The target is an outer membrane protein beta-barrel domain-containing protein from an Acidobacteriota bacterium.

Target sequence: MAIRPVFPILRQAAALLFLFSCTVLNAQKKFPIGAEVWGGYSYLRFEAVKLGFSDQLNLNGWNGGASLPNLYEGLGLAVDISGHYASEMEEYNFLIGPQYSYKLMGMRLYGHGLFGKARDRLRQPGTTNLEPSDLHKAAALGGGVDVPIGDRFSFRAIQADYVFTNAFGSTQHSLRFSTGLIVRFGKR

Starting minibinder: DEEKKKRKKRKLQLMLKVIRVAMQMFFMGDDGDDGDEEFIKLAIELAKLLIELVEVQADDDDDDD

Predicted starting complex, target first:
């Protein structure tokens, strides 16, 4: 009996989001400002004891997204996607929400409240099978610091998030830390 | 000017629609394959709204020149 692939809908949704991102990038030649795409490394300390583990789990992975950071006086929107991995589990998040940005001394400080869905795959004790969850609620509250590198790039020095997920009938409160590179399109 | 005020109002309206769709995605039920299809429908609607926001933002920048 073949085991069904984990996260088929999240994979399809990620493909659609990648196609949307490509469309936005192709429109960049005429897009005057304010759009950003970013990606990098991410670390998640997941509250695994809520799922019956003996300790929290450290997951490593990637985080990326797109934003329109200044739609109205520092207020904008961000899309944030991530995948995090350990031998015991995998977690994928798709989040979107408002972001507020503020320039301070040549750096950009930002805060965001994001919400959406996540899907987890858990390895059953004593087996090699990863059992996927259904899509469940996810949210993140956090922010970070971006350091400009020239006109087109910024270094996301640190993004820190308090992450809520509702996997397998319980609520997990986790910490996420990310770092990476931002590509900016349009006017500075 | 009246044109700038109209575009600002349009941007705010679109941002609220994006939040509404995001809330729909957050609160939608988890029905296995049916839930996955609904998630994709909402993601497509979200992409359309974001494209409209990009267009309005581009128009706003043209006026600054």
């Amino acid at each position: 009996m073949a085991i069904r692939p984990v996260f088929p809908i999240l994979r399809q949704a990620a493909a659609l989001l990648f196609l949307f991102s490509c469309t936005v990038l192709n429109a960049q030649k005429k897009f005057p400002i304010g759009a950003e795409v970013w990606g990098g490394y991410s670390y998640l300390r997941f509250e695994a004891v809520k799922l019956g583990f003996s300790d929290q789990l450290n997951l490593n992975g990637w985080n990326g997204g797109a934003s329109l950071p200044n739609l109205y006086e520092g207020l904008g929107l961000a899309v944030d996607i991530s995948g995090h991995y350990a031998s015991e589990m995998e977690e994928y998040n798709f989040l979107i929400g408002p972001q507020y940005s503020y320039k301070l001394m040549g750096m950009r400080l930002y805060g965001h409240g994001l919400f959406g869905k996540a899907r987890d795959r858990l390895r059953q004790p004593g087996t090699t099978n990863l059992e996927p969850s259904d899509l469940h609620k996810a949210a993140a509250l956090g922010g970070g610091v971006d350091v400009p590198i020239g006109d087109r790039f910024s270094f996301r020095a640190i993004q820190a998030d308090y992450v809520f997920t509702n996997a397998f009938g319980s609520t997990q409160h986790s910490l996420r830390f990310s770092t990476g590179l931002i590509v900016r399109f349009g006017k500075r | 000017d009246e044109e700038k005020k109209k575009r600002k109002k349009r941007k705010l309206q679109l941002m609220l629609k994006v939040i509404r769709v995001a809330m729909q995605m957050f609160f939608m039920g988890d029905d296995g394959d049916d839930g996955d299809e609904e998630f994709i429908k909402l993601a497509i609607e979200l992409a359309k709204l974001l494209i409209e926001l990009v267009e309005v933002q581009a128009d706003d920048d043209d006026d600054d020149d």

All structures and outcomes here are model predictions, and none has been checked by experiment.

### Step 1: D36N

This mutation removes a negative charge from binder helix 2. The starting design has no reliable placement on the target, so Asp36 has no assignable partners. The variant ranks worse, and the start remains the reference. Asn36 cannot be placed either, leaving the decline unexplained.

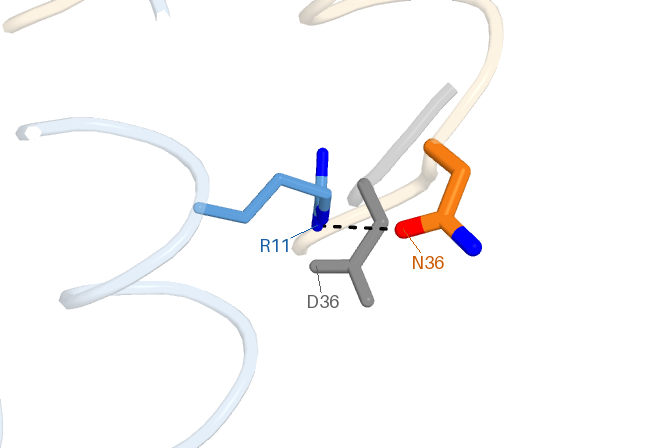
D36N and target Arg11, with the old binder overlaid on the new pose, the old side chain gray, the new one orange and the target blue. Throughout, dashed lines are the polar contacts of just the one model drawn; the text goes by what most predictions agree on, which may be fewer bonds.

### Step 2: K8L, D62A, D65N

Three charged binder residues change, none with defined contacts: Lys8 in helix 1, Asp62 in helix 2 and the terminal Asp65. Predicted binding is improved, making this the reference. Leu8 now lies against target Tyr72, Ala62 meets Phe31, and Asn65 grazes Pro32. Uncharged side chains plausibly suit these rings better, though no single mutation can be credited.

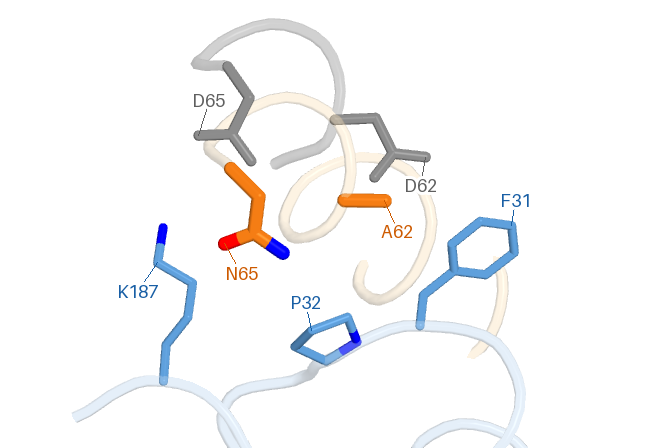
D65N and D62A with target Phe31, Pro32 and Lys187.

### Step 3: F26Q, F27Y, I51Q

In helix 1, binder Phe26 rests on target Phe115, Lys137 and Ala138 and makes a backbone hydrogen bond to Lys117, while binder Phe27 skims Lys137. Ile51, in helix 2, contacts target Thr23. Making all three more polar is expected to reduce affinity sharply, so the set is dropped. The binder no longer docks convincingly. Losing the Phe26 ring is a likely contributor, but its effect is not isolated.

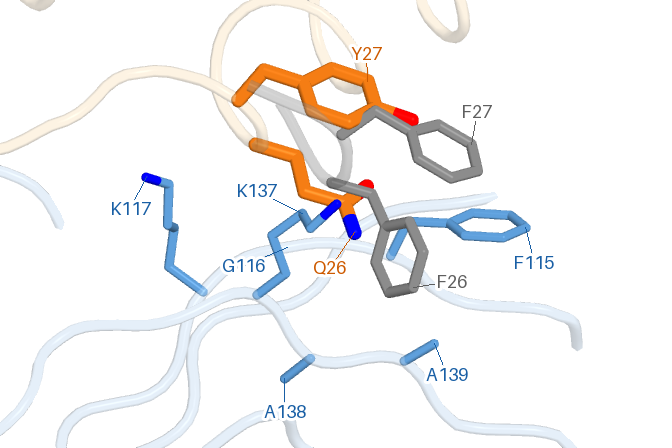
F26Q and F27Y with target Phe115, Lys117, Lys137 and Ala138.

### Step 4: K11V, M15L, D61E

Binder Lys11 hydrogen-bonds to the backbone of target Leu71, and its helix 1 neighbor Met15 covers target Leu71, Leu75 and Leu77. Binder Asp61 touches target Pro32, Ile33 and Lys187 and hydrogen-bonds to the Gly34 backbone. The combination ranks far worse and is discarded. No dependable pose remains. Valine cannot reproduce the lysine's hydrogen bond, and the two conservative replacements may also disturb the fit.

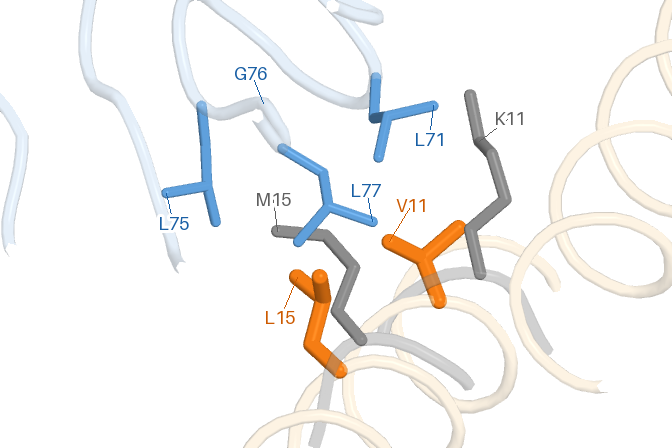
M15L and K11V with target Leu71, Leu75, Gly76 and Leu77.

### Step 5: M23F

Met23, in binder helix 1, leans on target Phe115. Phenylalanine here is computed to be favorable and joins the reference. Phe23 keeps the same partner, so the gain probably reflects a better fit between two aromatic rings than between a ring and a flexible chain.

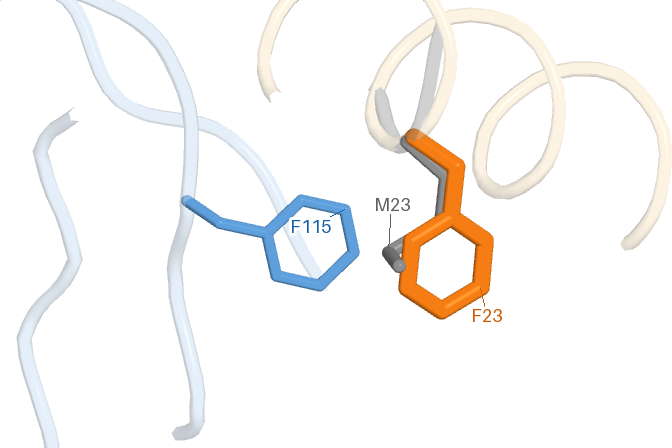
M23F beside target Phe115.

### Step 6: M15E, D33N, D61Q

Binder Met15 sits over target Leu71, Leu75, Gly76 and Leu77. In helix 2, Asp33 forms a salt bridge with target Arg4, and Asp61 hydrogen-bonds to the backbone of target Gly34. Predicted binding is greatly reduced, and the reference stands. The variant's placement is uncertain. Burying glutamate among leucines should be costly, and neutralizing Asp33 may add to the damage.

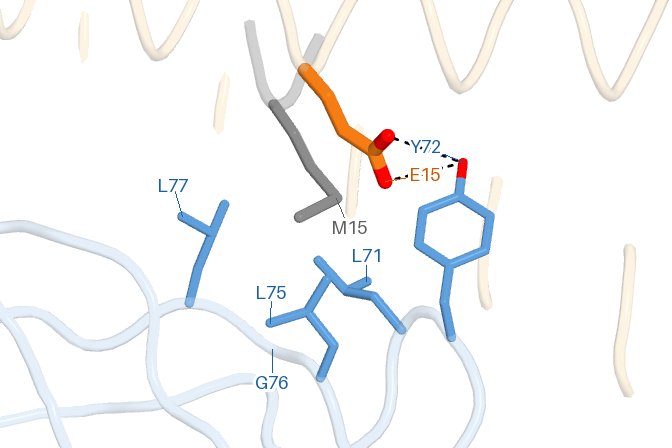
M15E with target Leu71, Tyr72, Leu75, Gly76 and Leu77.

### Step 7: L53I

Leu53, in binder helix 2, contacts target Leu68 and Leu71. With isoleucine the modelled interface improves, and the mutation is kept. Ile53 touches the same leucines, so the contacts offer no clear explanation; branching closer to the backbone may simply fit better.

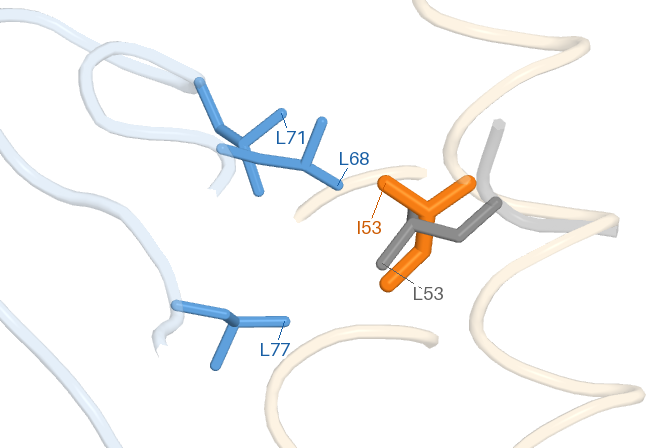
L53I with target Leu68, Leu71 and Leu77.

### Step 8: F23L

Binder Phe23, which rests against target Phe115, becomes aliphatic. Predicted binding is essentially unchanged, and the reference keeps phenylalanine. Leu23 still meets Phe115, and binder Met25 picks up target Gly116. This qualifies step 5: hydrophobic shape seems to matter more here than aromaticity.

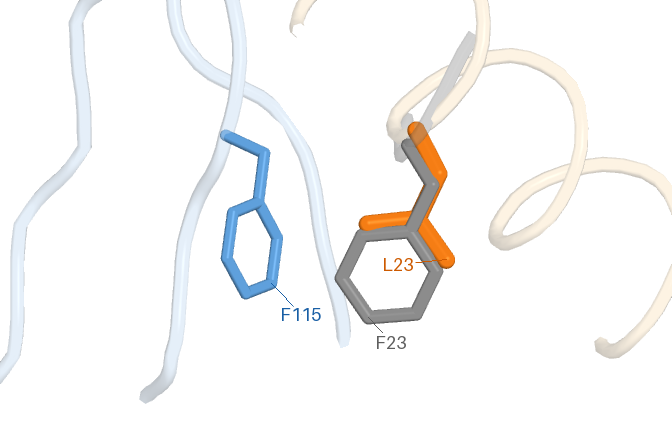
F23L beside target Phe115.

### Step 9: K5E, A22S, Q57L

In helix 1, Lys5 has no persistent partner and Ala22 touches target Ile96. In helix 2, Gln57 lies against target Ile33 and Leu71. The set is computed to be strongly unfavorable and is left behind. The new residues keep the old partners, but binder Leu50 loses target Phe20 and binder Val54 loses target Leu68. That suggests helix 2 is seated less well, without showing which mutation is responsible.

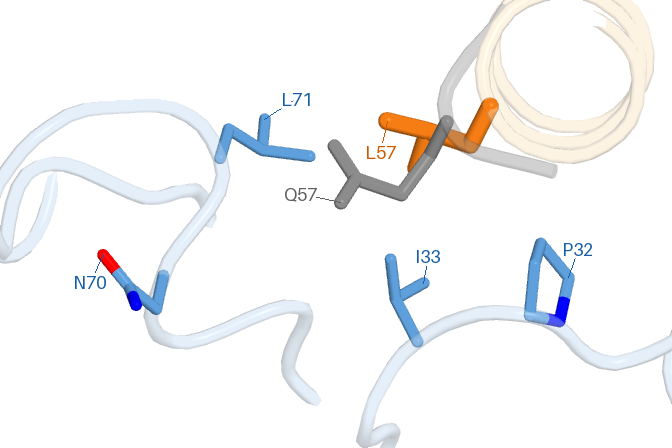
Q57L with target Pro32, Ile33, Asn70 and Leu71.

### Step 10: K11R, F27S, L46F

Binder Lys11 bonds to the target Leu71 backbone, Phe27 contacts target Lys137, and Leu46, midway along helix 2, sits on target Phe94 and Ile96. The modelled interface deteriorates badly, so none is kept.

Arg11 preserves the hydrogen bond and also packs against Leu71, Ser27 hardly reaches Lys137, and Phe46 trades Phe94 for target Val79. The whole pose shifts. Binder Met25 gains target Gly116 but loses its backbone bond to Lys117, and binder Val54 gains target Phe31 and Pro32. Binder Val18 and Leu50 leave target Ile96 and Phe20, respectively. The bulkier Phe46 could be displacing the helices, although the other mutations may share the blame.

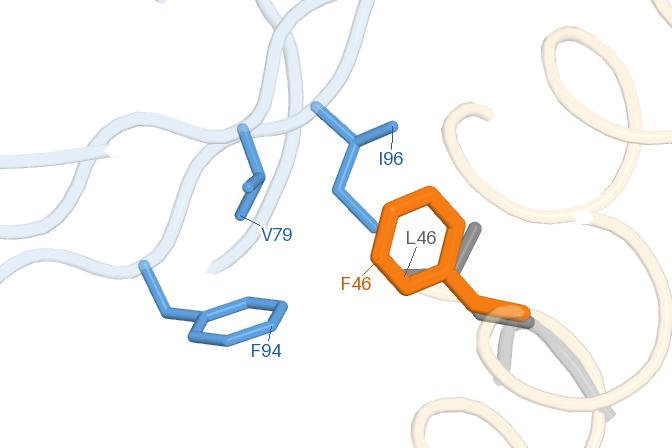
L46F with target Val79, Phe94 and Ile96.

### Step 11: F26W

This enlarges the binder ring that lies on target Phe115, Lys137 and Ala138. The variant ranks far worse, and Phe26 stays. Trp26 additionally reaches target Ala139, but its backbone hydrogen bond to target Lys117 is gone, and binder Ala22 loses target Ile96. The indole is probably too large for helix 1 to sit closely. Together with step 3, this suggests a site suited to a nonpolar group of phenylalanine's size.

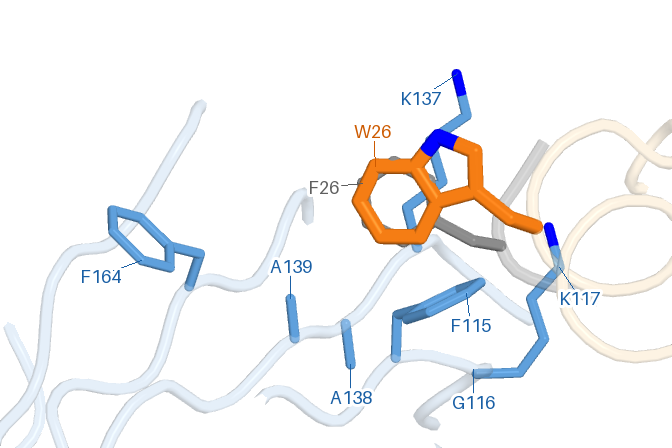
F26W with target Phe115, Lys117, Lys137, Ala138, Ala139 and Phe164.

### Step 12: E3A

Glu3, near the binder's N-terminus, makes no lasting contact with the target. Alanine ranks about the same and is not adopted. Ala3 has no regular partner either, consistent with a position outside the interface.

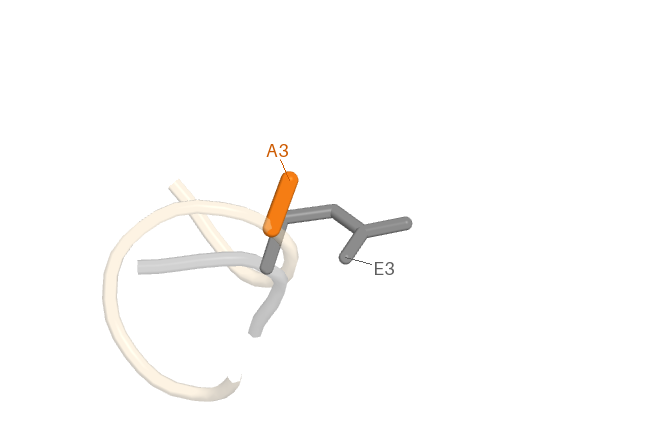
E3A, with no target residue near enough to show.

### Step 13: K11L, D30Q, I40M

Binder Lys11 donates its hydrogen bond to target Leu71. Asp30, in the loop between the helices, brushes target Asp134, Leu135 and His136, and Ile40 in helix 2 contacts target Ile9. These mutations are expected to reduce affinity, and the reference holds. Leu11 touches Leu71 without the bond, Gln30 hydrogen-bonds to the Leu135 backbone while contacting Leu135 and His136, and Met40 moves to target Gln12. The loop's gains may not repay what is lost at the other two positions.

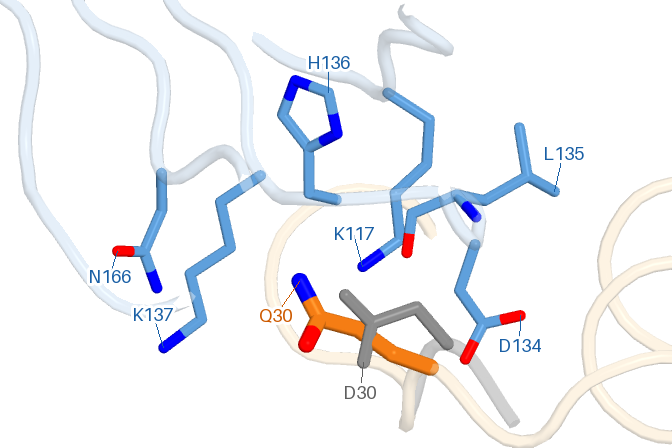
D30Q with target Lys117, Asp134, Leu135, His136 and Lys137.

### Step 14: D30N

Binder Asp30, loosely touching target Asp134 through His136, now changes alone. The effect is computed to be roughly neutral, so aspartate remains. Asn30 packs against target Leu135 and hydrogen-bonds to its backbone. Such a bond may bring little because it replaces bonds to water.

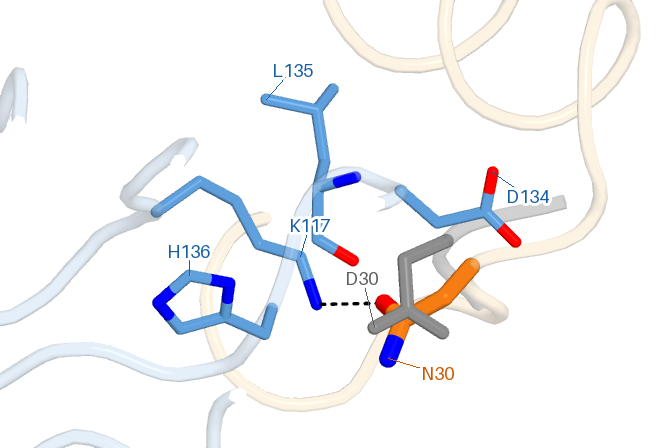
D30N with target Lys117, Asp134, Leu135 and His136.

### Step 15: I40L

Binder Ile40, which contacts target Ile9, is exchanged for its isomer. Predicted binding hardly moves, and the reference retains isoleucine. Leu40 only grazes target Gln12, and binder Leu50 loses target Phe20. That contact also disappears in steps 9 and 10, so its loss alone is unlikely to explain those large declines.

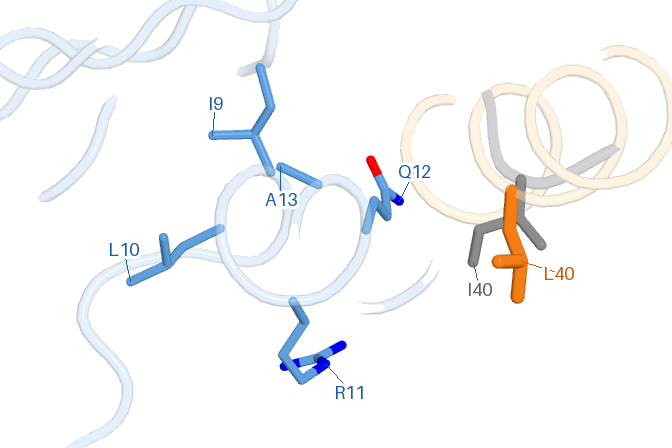
I40L with target Ile9 through Ala13.

### Step 16: A22S, A43V, V56I

Binder Ala22 touches target Ile96, while Ala43 and Val56 in helix 2 lack consistent partners. Together the mutations are expected to enhance affinity, and they enter the reference. Ser22 stays on Ile96, Ile56 still has no stable contact, and Val43 reaches target Leu16 and Phe94. Binder Lys11, Leu12 and Met25 add packing on target Leu71, Tyr72 and Gly116, respectively. Valine filling a hydrophobic gap is an appealing explanation, but it is never tested alone. A22S also appears in the unfavorable step 9, so its own effect is unresolved.

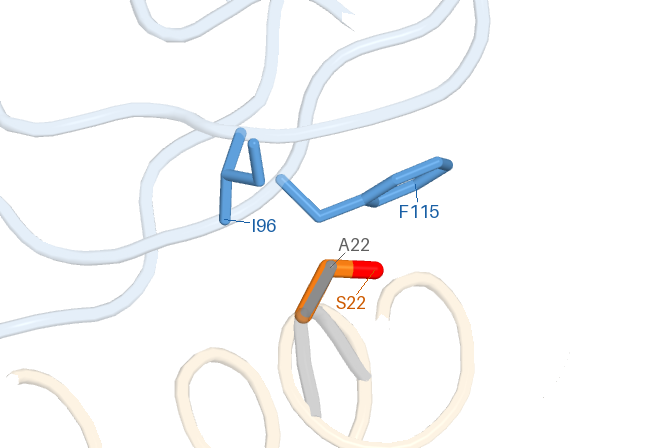
A22S with target Ile96 and Phe115.

### Step 17: V54I

Val54, in binder helix 2, lies against target Leu68. Adding one carbon leaves predicted binding about level, and valine is retained. Ile54 contacts both Leu68 and target Ile33, which binder Gln57 now touches too. There seems to be room for the larger side chain, but little reward for it.

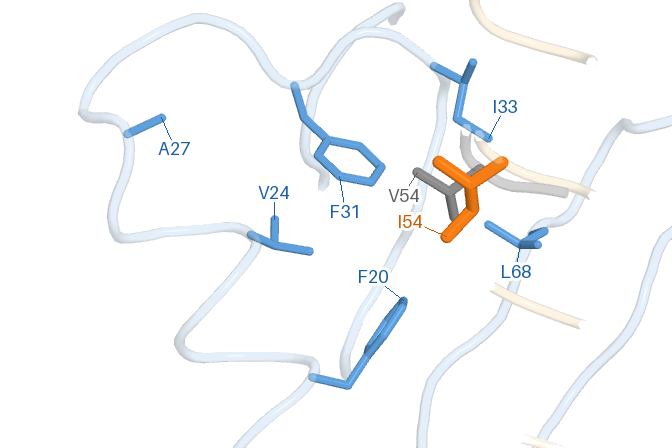
V54I with target Phe20, Phe31, Ile33 and Leu68.

### The best design and what the target wants

The best design comes from step 16 and carries K8L, A22S, M23F, A43V, L53I, V56I, D62A and D65N. It ranks far better than the start, and its interface is predicted with confidence.

Final sequence: DEEKKKRLKRKLQLMLKVIRVSFQMFFMGDDGDDGDEEFIKLVIELAKLLIEIVEIQADDDADDN

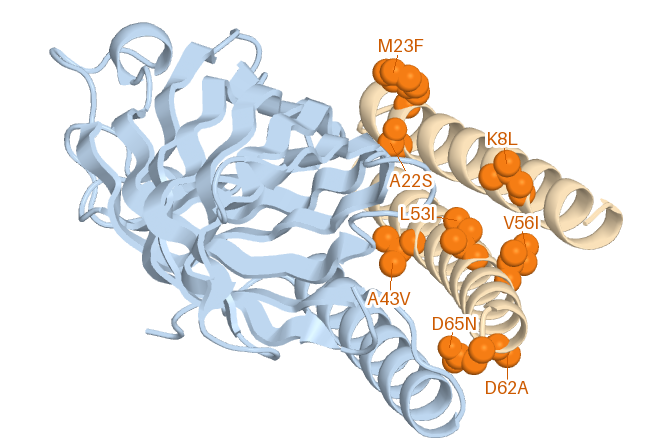
The final complex, with the target pale blue, the binder pale orange and side chains that differ from the start as orange spheres.

The predictions favor a long hydrophobic face spread over both binder helices. On helix 1, Leu8 and Leu12 cover target Tyr72, and Met15 covers target Leu71, Leu75 and Leu77. Position 23 takes phenylalanine or leucine against target Phe115, while Phe26 fits among target Phe115, Lys137, Ala138 and Phe164. On helix 2, Phe39, Val43 and Leu46 gather around target Phe94, and branched aliphatic residues at 50, 51, 53 and 54 meet target Phe20, Thr23, Leu68 and Leu71.

Polar contacts complete the modelled interface. Binder Lys11 bonds to the target Leu71 backbone, the backbones of binder Met25, Phe26 and Met28 engage target Lys117, and binder Asp36 and Asn65 pair with target Arg119 and Lys187, respectively.

The clearest thing to avoid is tryptophan at binder position 26. The predictions also disfavor sets that put glutamine at 26 and 51, replace Met15 or Lys11, enlarge Leu46, or combine K5E, A22S and Q57L, though individual blame is uncertain. Extra contacts at positions 30 and 54 bring no clear predicted gain, so keeping both helices closely seated appears to matter more than adding contacts.